Reading the interface between a nanobody and a bacterial 8-oxo-dGTP diphosphatase

The surface covered here is a mixed one. Greasy and polar loops lie beside a strand edge, and next to them sit a stretch rich in aspartate and a helix studded with arginine. It belongs to a bacterial 8-oxo-dGTP diphosphatase, an enzyme that clears oxidized guanine nucleotides from the cell's nucleotide pool. The binder is a nanobody, a single antibody domain that reaches its target mainly through three loops, CDR1, CDR2 and CDR3. Both chains are numbered sequentially from their first residue, so the nanobody numbers do not follow an antibody scheme.

Target sequence: MNEHPEPLECVAALVVKDGTLLAEERKLTKKVMPGAIALPGGHVERGEKAEDAIRRELQEELGIVPIHLEYICTLLHRAQEFRKLHYFAVTRWKGSIGNHEAASLRWLPMTESRRLDLDVDRLAVSEYCRIYRDM

Starting nanobody: QVQLVESGGGLVQAGGSLRLSCAASGSIFSIYDMGWYRQAPGKQREVVATSFSDGDLFYADSVKGRFTISRDNDKNTVDLQMNNLKPEDTADYYCRAVGTLRDGTQGLYWGQGTQVTVSS

Backbone model:
């Protein structure tokens, strides 16, 4: 095998409130990391920019519209799929957070980020905290 | 691959105790974060306790002081000692393993579950 498959383009959000992150429990029917505690997100659609994808996913999954998006990092993740995840922070938004897709939602203190099951999610949280210390 | 088999569930009166055990086979056990989760009928699955591969522990607030997770890397088991059981602890209890395989792939594996019923 002399070629690597191209990763699927994906986005994920650090939705931040008062030193906590919004985490989801993925449904057991999900292909990638079923039942995992993870950051909300999804696949980038054909012809869609990453920023547009995360806005769409936040609306569809949580019912919110971000006022400001801050790009954090891009990481590669191997699991049931090979994915390229573009991470964005969201600290202010319109609307009330609802659960429209995940098995459950919870606010997770940033100091407990190891409870996120995806290693790339933990790295993204670490990068956010490095940039925005004491947030 | 990791295979997980739970045991130890059953019917117990409120205030009683049970010990759940999860036997793991296949991959190297010591690299995994091992956890116990539970799901009551009509409710969402929730984490109960986690034994991280580096030795750190996590407990849900609802079980702190009553439940103890322990890991035996020689026997490839993770146990959950449940004391002072309450009717709200009634659920299917699931063992879970999360870790990074040799090829860099992150794997997450669930057991089949064992039922715990706490009668009032």
């Amino acid at each position: 095998m002399n070629e690597h498959p191209e990763p699927l383009e994906c986005v994920a959000a650090l939705v931040v409130k008062d030193g906590t992150l919004l985490a989801e429990e993925r449904k057991l029917t999900k292909k990638v990391m079923p039942g995992a505690i993870a950051l909300p997100g999804g696949h980038v659609e054909r012809g869609e920019k990453a920023e547009d994808a995360i806005r769409r996913e936040l609306q569809e999954e949580l019912g919110i519209v971000p006022i400001h998006l801050e790009y954090i990092c891009t990481l590669l993740h191997r699991a049931q799929e090979f994915r390229k995840l573009h991470y964005f922070a969201v600290t202010r938004w319109k609307g009330s957070i609802g659960n429209h897709e995940a098995a459950s939602l919870r606010w997770l203190p940033m100091t407990e980020s190891r409870r996120l099951d995806l290693d790339v999610d933990r790295l993204a949280v670490s990068e956010y905290c490095r940039i925005y210390r004491d947030m | 691959q990791v295979q997980l088999v739970e045991s130890g569930g059953g019917l117990v009166q409120a205030g009683g105790s049970l010990r759940l055990s999860c036997a793991a086979s296949g991959s190297i056990f010591s690299i995994y974060d091992m956890g116990w989760y539970r799901q009551a009928p009509g409710k969402q699955r929730e984490v109960v306790a986690t034994s991280f591969s580096d030795g750190d522990l996590f407990y849900a607030d609802s079980v702190k002081g009553r439940f103890t997770i322990s890991r035996d890397n020689d026997k490839n088991t993770v146990d959950l000692q449940m004391n002072n059981l309450k009717p709200e602890d009634t659920a299917d209890y699931y063992c879970r393993a999360v870790g990074t395989l040799r090829d860099g792939t992150q794997g997450l594996y669930w057991g089949q579950g064992t039922q715990v019923t706490v009668s009032s």

In the starting model, CDR3 does much of the work. The binder's Gln106 packs on the target's Met33, Leu118 and Asp119, and its side chain hydrogen-bonds to His77 and to the backbone of Asp117 and Asp119. Its own backbone pairs with that of Arg78. Nearby, Arg96 forms a salt bridge with Asp117, Thr105 packs on Ala79, and Leu108 packs on Met33 and Ala36. CDR2 faces the arginines: Phe52 packs on Arg114, Asp54 and Asp56 form salt bridges with Arg114, and Phe58 packs on Arg115. From the framework, Gln44, Arg45 and Trp110 reach Ala103, Ser104, Leu28, Gly35 and Pro34.

No laboratory binding data support what follows; structures and outcomes alike are computed predictions. Each trial is compared with the current lead, the best design so far.

Trial 1 combined Phe52Met in CDR2 with Arg96Gly in CDR3. Phe52 had packed on the target's Arg114, and Arg96 had held Asp117 through a salt bridge. The complex formed by the target and the binder bearing Phe52Met/Arg96Gly is likely far looser than with the current lead, so the starting design stayed in place. The model gave no reliable placement for either new residue. One plausible factor is that glycine has no charge to offer Asp117, but the two substitutions were not separated.

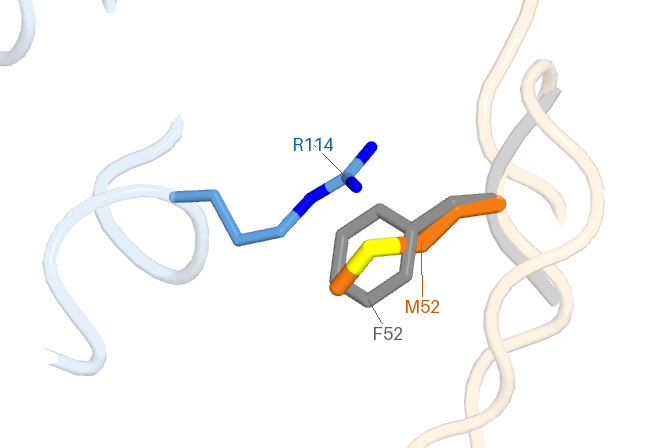
Close-up of Phe52Met, laid onto the earlier design's pose, with the old side chain in gray, the new one in orange and the target's Arg114 in blue. These views use one predicted model apiece and draw its polar contacts as dashes; the description keeps to bonds found in a majority of the models.

Trial 2 paired Asp56Glu in CDR2 with Gln106Glu in CDR3. Asp56 had bridged to Arg114, while Gln106 held its broad set of contacts around His77 and Asp119. Predicted affinity flag for Asp56Glu/Gln106Glu: down, and the lead was unchanged. Glu56 kept the salt bridge and also packed on Arg114. Glu106 kept His77 and the backbone pairing with Arg78, but lost its packing and its bonds to the backbone of Asp117 and Asp119. A likely contributor is repulsion, since Glu106 now sat close to the target's negatively charged Asp119.

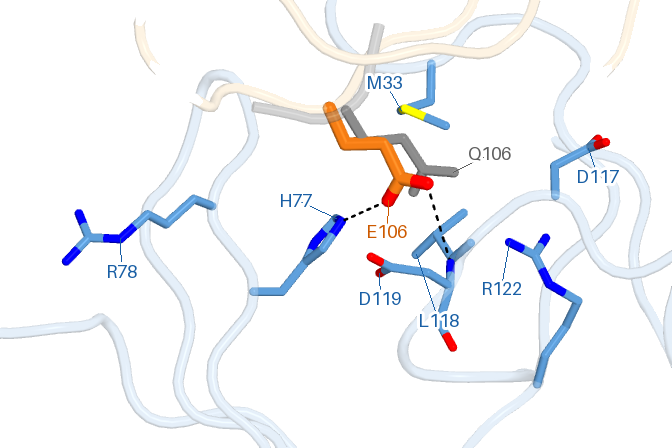
Close-up of Gln106Glu with the target's Met33, His77, Arg78, Asp117, Leu118, Asp119 and Arg122.

Trial 3 joined Phe52Ser in CDR2 to Gln106Leu in CDR3. The old residues were the same Phe52, packed on Arg114, and the same well-connected Gln106. Phe52Ser/Gln106Leu is expected to weaken binding greatly, and the lead did not change. Neither new side chain could be placed with confidence, so there are no contacts to compare. Leucine's side chain cannot hydrogen-bond, which may have cost the links to His77 and the aspartate stretch, though serine's share is unknown.

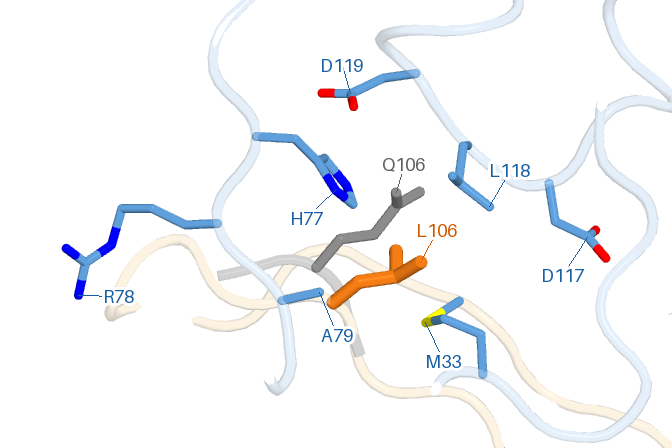
Close-up of Gln106Leu with the target's Met33, His77, Arg78, Ala79, Asp117, Leu118 and Asp119.

Trial 4 made one substitution, Gln106Gly, at that same central CDR3 position. The complex formed by the target and the binder bearing Gln106Gly is likely far looser than with the current lead, which was therefore kept. Again the model offered no dependable placement. Because this change stood alone, the predicted loss belongs to it. The probable reason is simple: glycine has no side chain with which to pack or to reach His77.

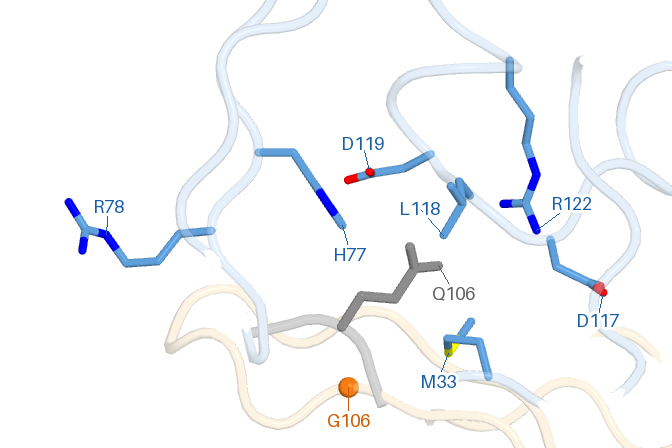
Close-up of Gln106Gly with the target's Met33, His77, Arg78, Asp117, Leu118, Asp119 and Arg122.

Trial 5 tested Arg96Lys, alone, in CDR3. Arg96 had formed a salt bridge with the target's Asp117. Predicted affinity flag for Arg96Lys: up, and the variant became the current lead. Lys96 preserved the salt bridge, as its positive charge would suggest. That explains why the swap was tolerated, but not why it scored as a gain. The differences lay elsewhere: the binder's Arg45 gained a salt bridge with Glu25 and Leu108 packed on Asp117, while Trp110 lost its hydrogen bond to the backbone of Pro34.

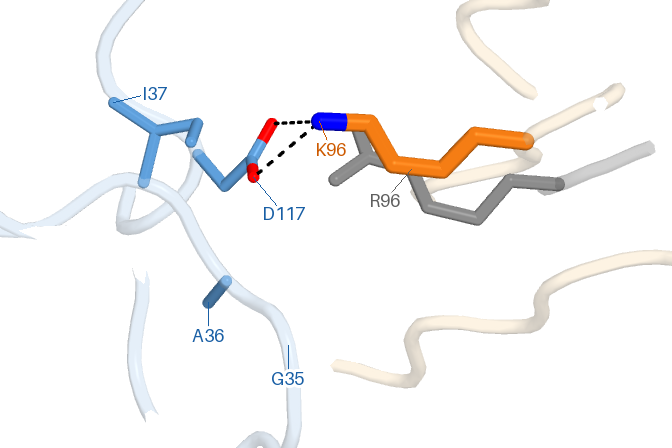
Close-up of Arg96Lys with the target's Gly35, Ala36, Ile37 and Asp117.

Trial 6, built on the Lys96 design, combined Phe52Tyr in CDR2 with Gln106Glu in CDR3. Phe52 still packed on Arg114, and Gln106 still had its full set of contacts. Phe52Tyr/Gln106Glu is expected to weaken binding greatly, so the lead stood. Tyr52 packed on Arg114 just as phenylalanine had. Glu106 kept most of its contacts but lost the bond to the backbone of Asp117, and it lay near Asp119, where like charges probably repel. The binder's Asp33, in CDR1, also lost a salt bridge with Arg122.

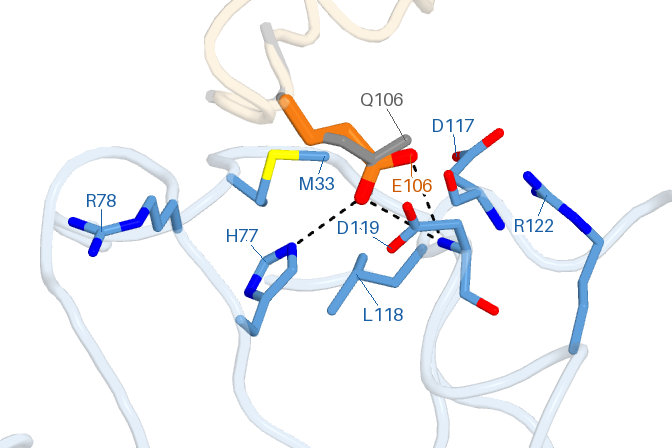
Close-up of Gln106Glu, from the variant that also carries Phe52Tyr, with the target's Met33, His77, Arg78, Asp117, Leu118, Asp119 and Arg122.

Trial 7 set Phe58Tyr in CDR2 beside Gln106Glu. Phe58 had packed on the target's Arg115. The complex formed by the target and the binder bearing Phe58Tyr/Gln106Glu is likely looser than with the current lead, which was retained. Tyr58 still packed on Arg115, as one aromatic ring replacing another might. Glu106 again lay close to Asp119, and the Asp33 salt bridge with Arg122 was again missing, so the acid at 106 is the likelier source of the loss.

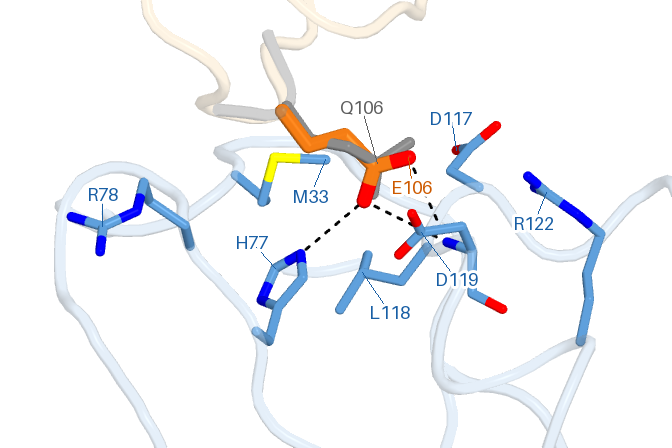
Close-up of Gln106Glu, from the variant that also carries Phe58Tyr, with the target's Met33, His77, Arg78, Asp117, Leu118, Asp119 and Arg122.

Trial 8 made Gln106Glu by itself, in the same Lys96 design. Predicted affinity flag for Gln106Glu: far down, with no change of lead. Glu106 kept His77, the Arg78 backbone pairing and some packing, but lost Leu118 and the backbone of Asp117. Salt bridges from Asp33 to Arg122 and from Arg45 to Glu25 disappeared as well. In this setting the substitution is predicted to be harmful on its own, consistent with a negative charge being unwelcome near Asp119.

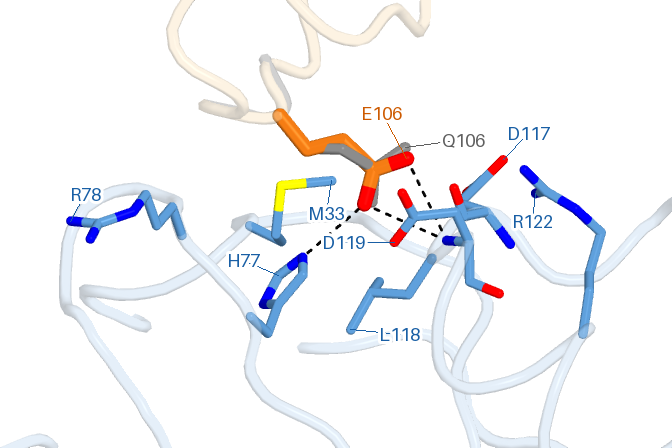
Close-up of Gln106Glu as a single substitution, with the target's Met33, His77, Arg78, Asp117, Leu118, Asp119 and Arg122.

Trial 9 returned to CDR2 with Asp56Gly alone. Asp56 had formed a salt bridge with the target's Arg114. Asp56Gly is expected to weaken binding, and the current lead remained. Gly56 only grazed Arg114. The likely reason is the loss of the negative charge that had matched the arginine.

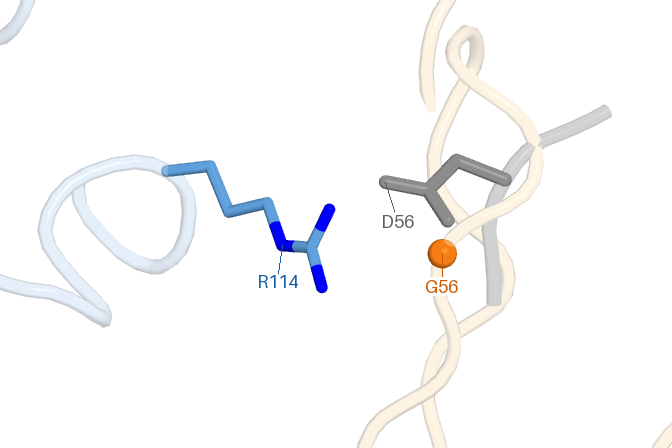
Close-up of Asp56Gly with the target's Arg114.

Trial 10 put Phe29Arg in CDR1 together with Gln106Glu. Phe29 had no lasting contact with the target. The complex formed by the target and the binder bearing Phe29Arg/Gln106Glu is likely far looser than with the current lead, which stayed. Arg29 made no lasting contact either. Glu106 kept only His77 and the Arg78 backbone pairing, again close to Asp119. As the outcome matches that of Gln106Glu alone, like-charge repulsion may account for much of it, and nothing suggests that Arg29 helped.

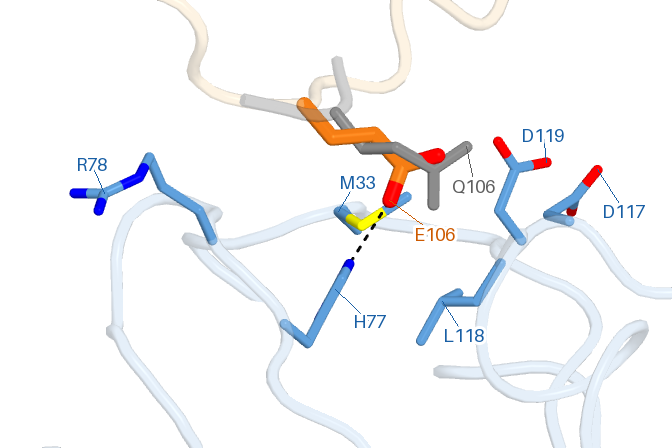
Close-up of Gln106Glu, from the variant that also carries Phe29Arg, with the target's Met33, His77, Arg78, Asp117, Leu118 and Asp119.

Trial 11 placed tyrosine at two charged positions, Asp56Tyr in CDR2 and Lys96Tyr in CDR3. Asp56 had bridged to Arg114 and Lys96 to Asp117. Predicted affinity flag for Asp56Tyr/Lys96Tyr: far down, and the lead held. The binder settled in a different pose, in which Tyr56 packed on His4, Arg78 and Phe82 while Tyr96 had no lasting contact. Removing two charges that each matched an opposite charge on the target may have undone the original docking.

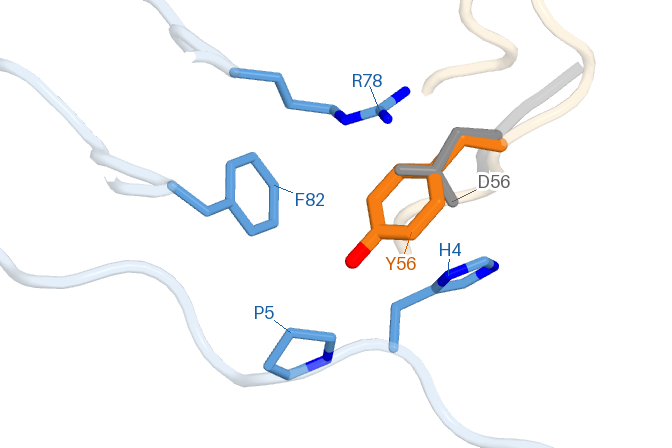
Close-up of Asp56Tyr, with the old binder laid onto the new pose, and the target's His4, Pro5, Arg78 and Phe82.

Trial 12 changed two CDR3 residues, Gly104Gln and Gln106Ile. Gly104 had merely brushed Arg78, whereas Gln106 was the loop's central contact. Gly104Gln/Gln106Ile is expected to weaken binding greatly, so the lead was kept. Neither residue was placed reliably. Isoleucine, like leucine, has no polar group in its side chain to replace the glutamine's hydrogen bonds, though the bulkier residue at 104 may also have contributed.

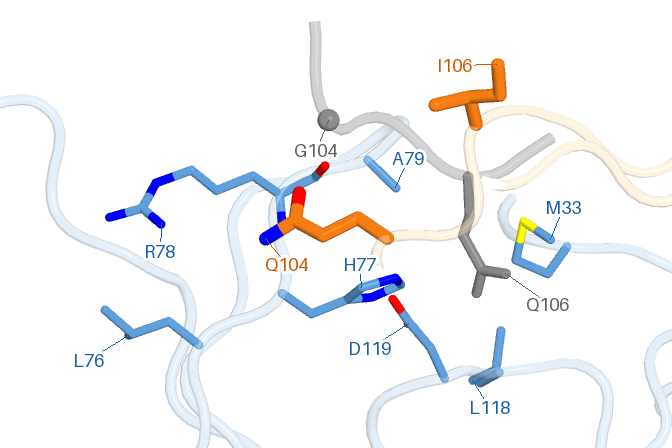
Close-up of Gln106Ile and Gly104Gln with the target's Met33, Leu76, His77, Arg78, Ala79, Leu118 and Asp119.

Trial 13 introduced a charge at two places, Phe58Asp in CDR2 and Gln106Lys in CDR3. Phe58 had packed on Arg115, and Gln106 had its usual contacts. The complex formed by the target and the binder bearing Phe58Asp/Gln106Lys is likely looser than with the current lead, which did not change. Both new residues found opposite charges, Asp58 with Arg115 and Lys106 with Asp119. Yet Lys106 lost His77, Met33 and Leu118, and the salt bridges of Asp33 and Arg45 were gone. Those losses may have outweighed the new pairs.

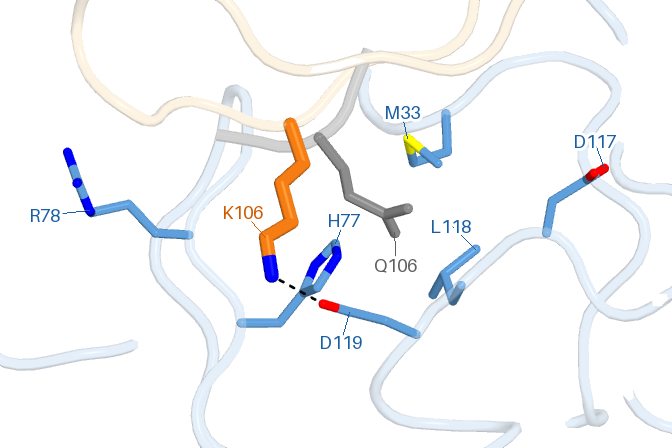
Close-up of Gln106Lys with the target's Met33, His77, Arg78, Asp117, Leu118 and Asp119.

Trial 14 combined Asp33Ala in CDR1 with Gln106Glu in CDR3. Asp33 had formed a salt bridge with the target's Arg122. Predicted affinity flag for Asp33Ala/Gln106Glu: up, and both substitutions were carried forward in a new lead. Ala33 made no lasting contact, but the neighboring Tyr32 now packed on Arg122 and hydrogen-bonded to the backbone of Arg114. Glu106 still sat near Asp119. Perhaps removing one acid from the binder made the other easier to accommodate in this acidic neighborhood.

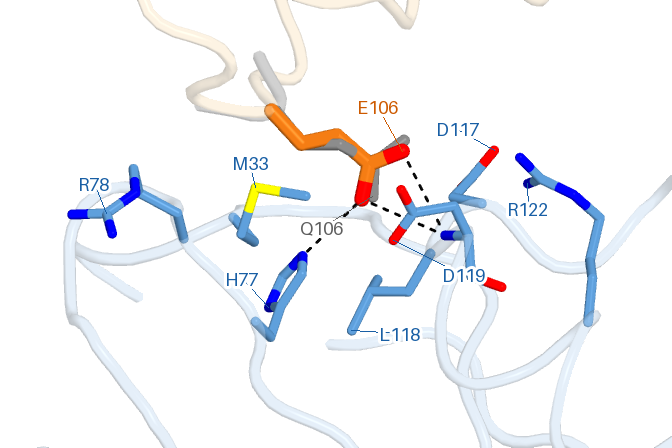
Close-up of Gln106Glu, from the variant that also carries Asp33Ala, with the target's Met33, His77, Arg78, Asp117, Leu118, Asp119 and Arg122.

Trial 15 reversed half of that pair with Glu106Gln, leaving Ala33 in place. Glu106 had bonded to His77 and packed on Leu118 and Asp119. Glu106Gln is expected to leave binding about as it is, and the lead kept its glutamate. Gln106 regained Met33 and the backbone of Asp117 but lost Leu118. With Ala33 present, then, the two residues look interchangeable, which suggests that Asp33Ala accounts for most of the previous gain.

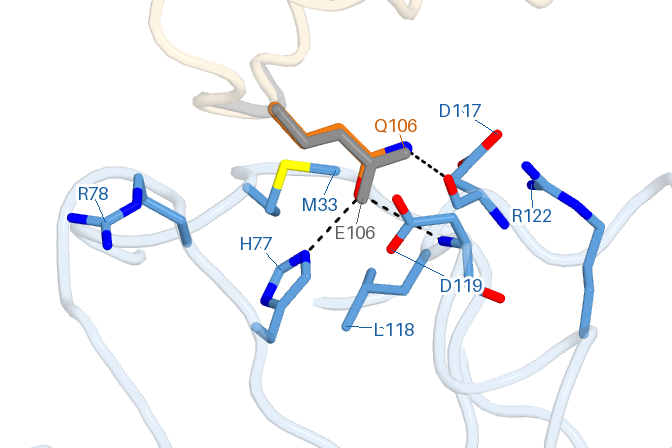
Close-up of Glu106Gln with the target's Met33, His77, Arg78, Asp117, Leu118, Asp119 and Arg122.

Trial 16 joined Phe52Tyr in CDR2 to Gly99Val in CDR3. Phe52 now packed on both Arg114 and Arg115, while Gly99 had no lasting contact. The complex formed by the target and the binder bearing Phe52Tyr/Gly99Val is likely tighter than with the current lead, and it took over that role. Tyr52 kept the packing on both arginines, Val99 touched nothing steadily, and Tyr32 gained a hydrogen bond to Arg122. The contacts do not show which substitution mattered more.

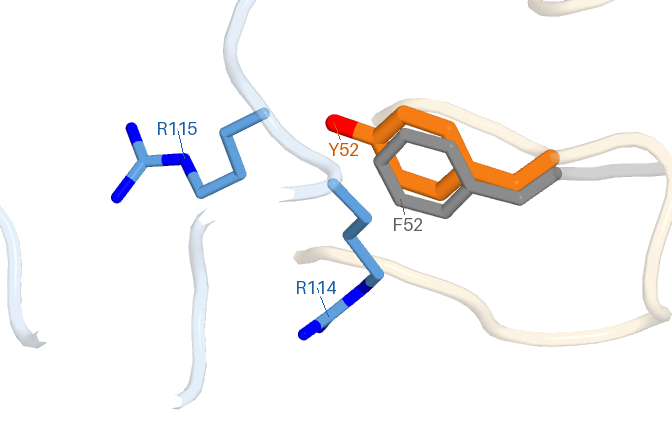
Close-up of Phe52Tyr with the target's Arg114 and Arg115.

This last variant is the best design overall, and it is predicted to bind far better than the starting nanobody. It carries Asp33Ala, Phe52Tyr, Arg96Lys, Gly99Val and Gln106Glu.

Final nanobody: QVQLVESGGGLVQAGGSLRLSCAASGSIFSIYAMGWYRQAPGKQREVVATSYSDGDLFYADSVKGRFTISRDNDKNTVDLQMNNLKPEDTADYYCKAVVTLRDGTEGLYWGQGTQVTVSS

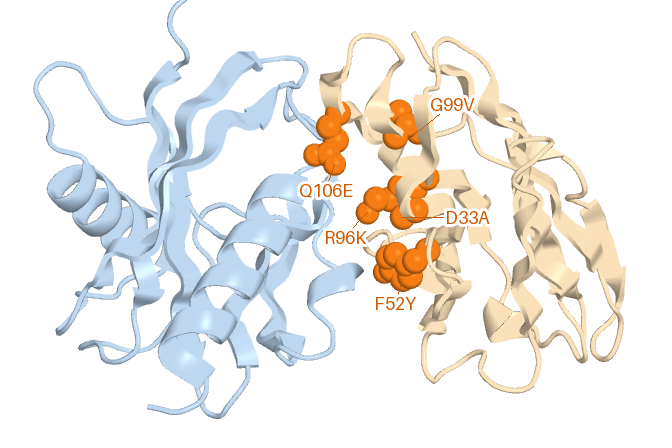
The whole final complex, with the target in pale blue, the binder in pale orange and the side chains that differ from the start shown as orange spheres.

What this target wants, as far as the predictions go, is a binder that matches its charges while filling its greasy and polar loops. Position 106 is central. The predictions favor a side chain that can both pack and hydrogen-bond near His77: glutamine, or glutamate once position 33 is alanine. Glycine fared badly there alone, and leucine, isoleucine and lysine did so alongside other changes. Position 96 favors a positive charge facing Asp117, with lysine ahead of arginine; glycine and tyrosine appeared only in losing pairs. Position 56 favors aspartate facing Arg114, since glycine alone was worse, while glutamate and tyrosine were never tested by themselves.

Against the arginine helix, an aromatic residue suits position 52, where tyrosine packs as phenylalanine does, although its own effect was never isolated. An aromatic at 58 also keeps its packing on Arg115. At position 33, alanine is favored over aspartate, apparently leaving Tyr32 to engage Arg114 and Arg122. The main things to avoid are a bare glycine where a side chain carries the contact, a purely greasy residue at 106, and an extra acid near Asp119 while Asp33 is still present.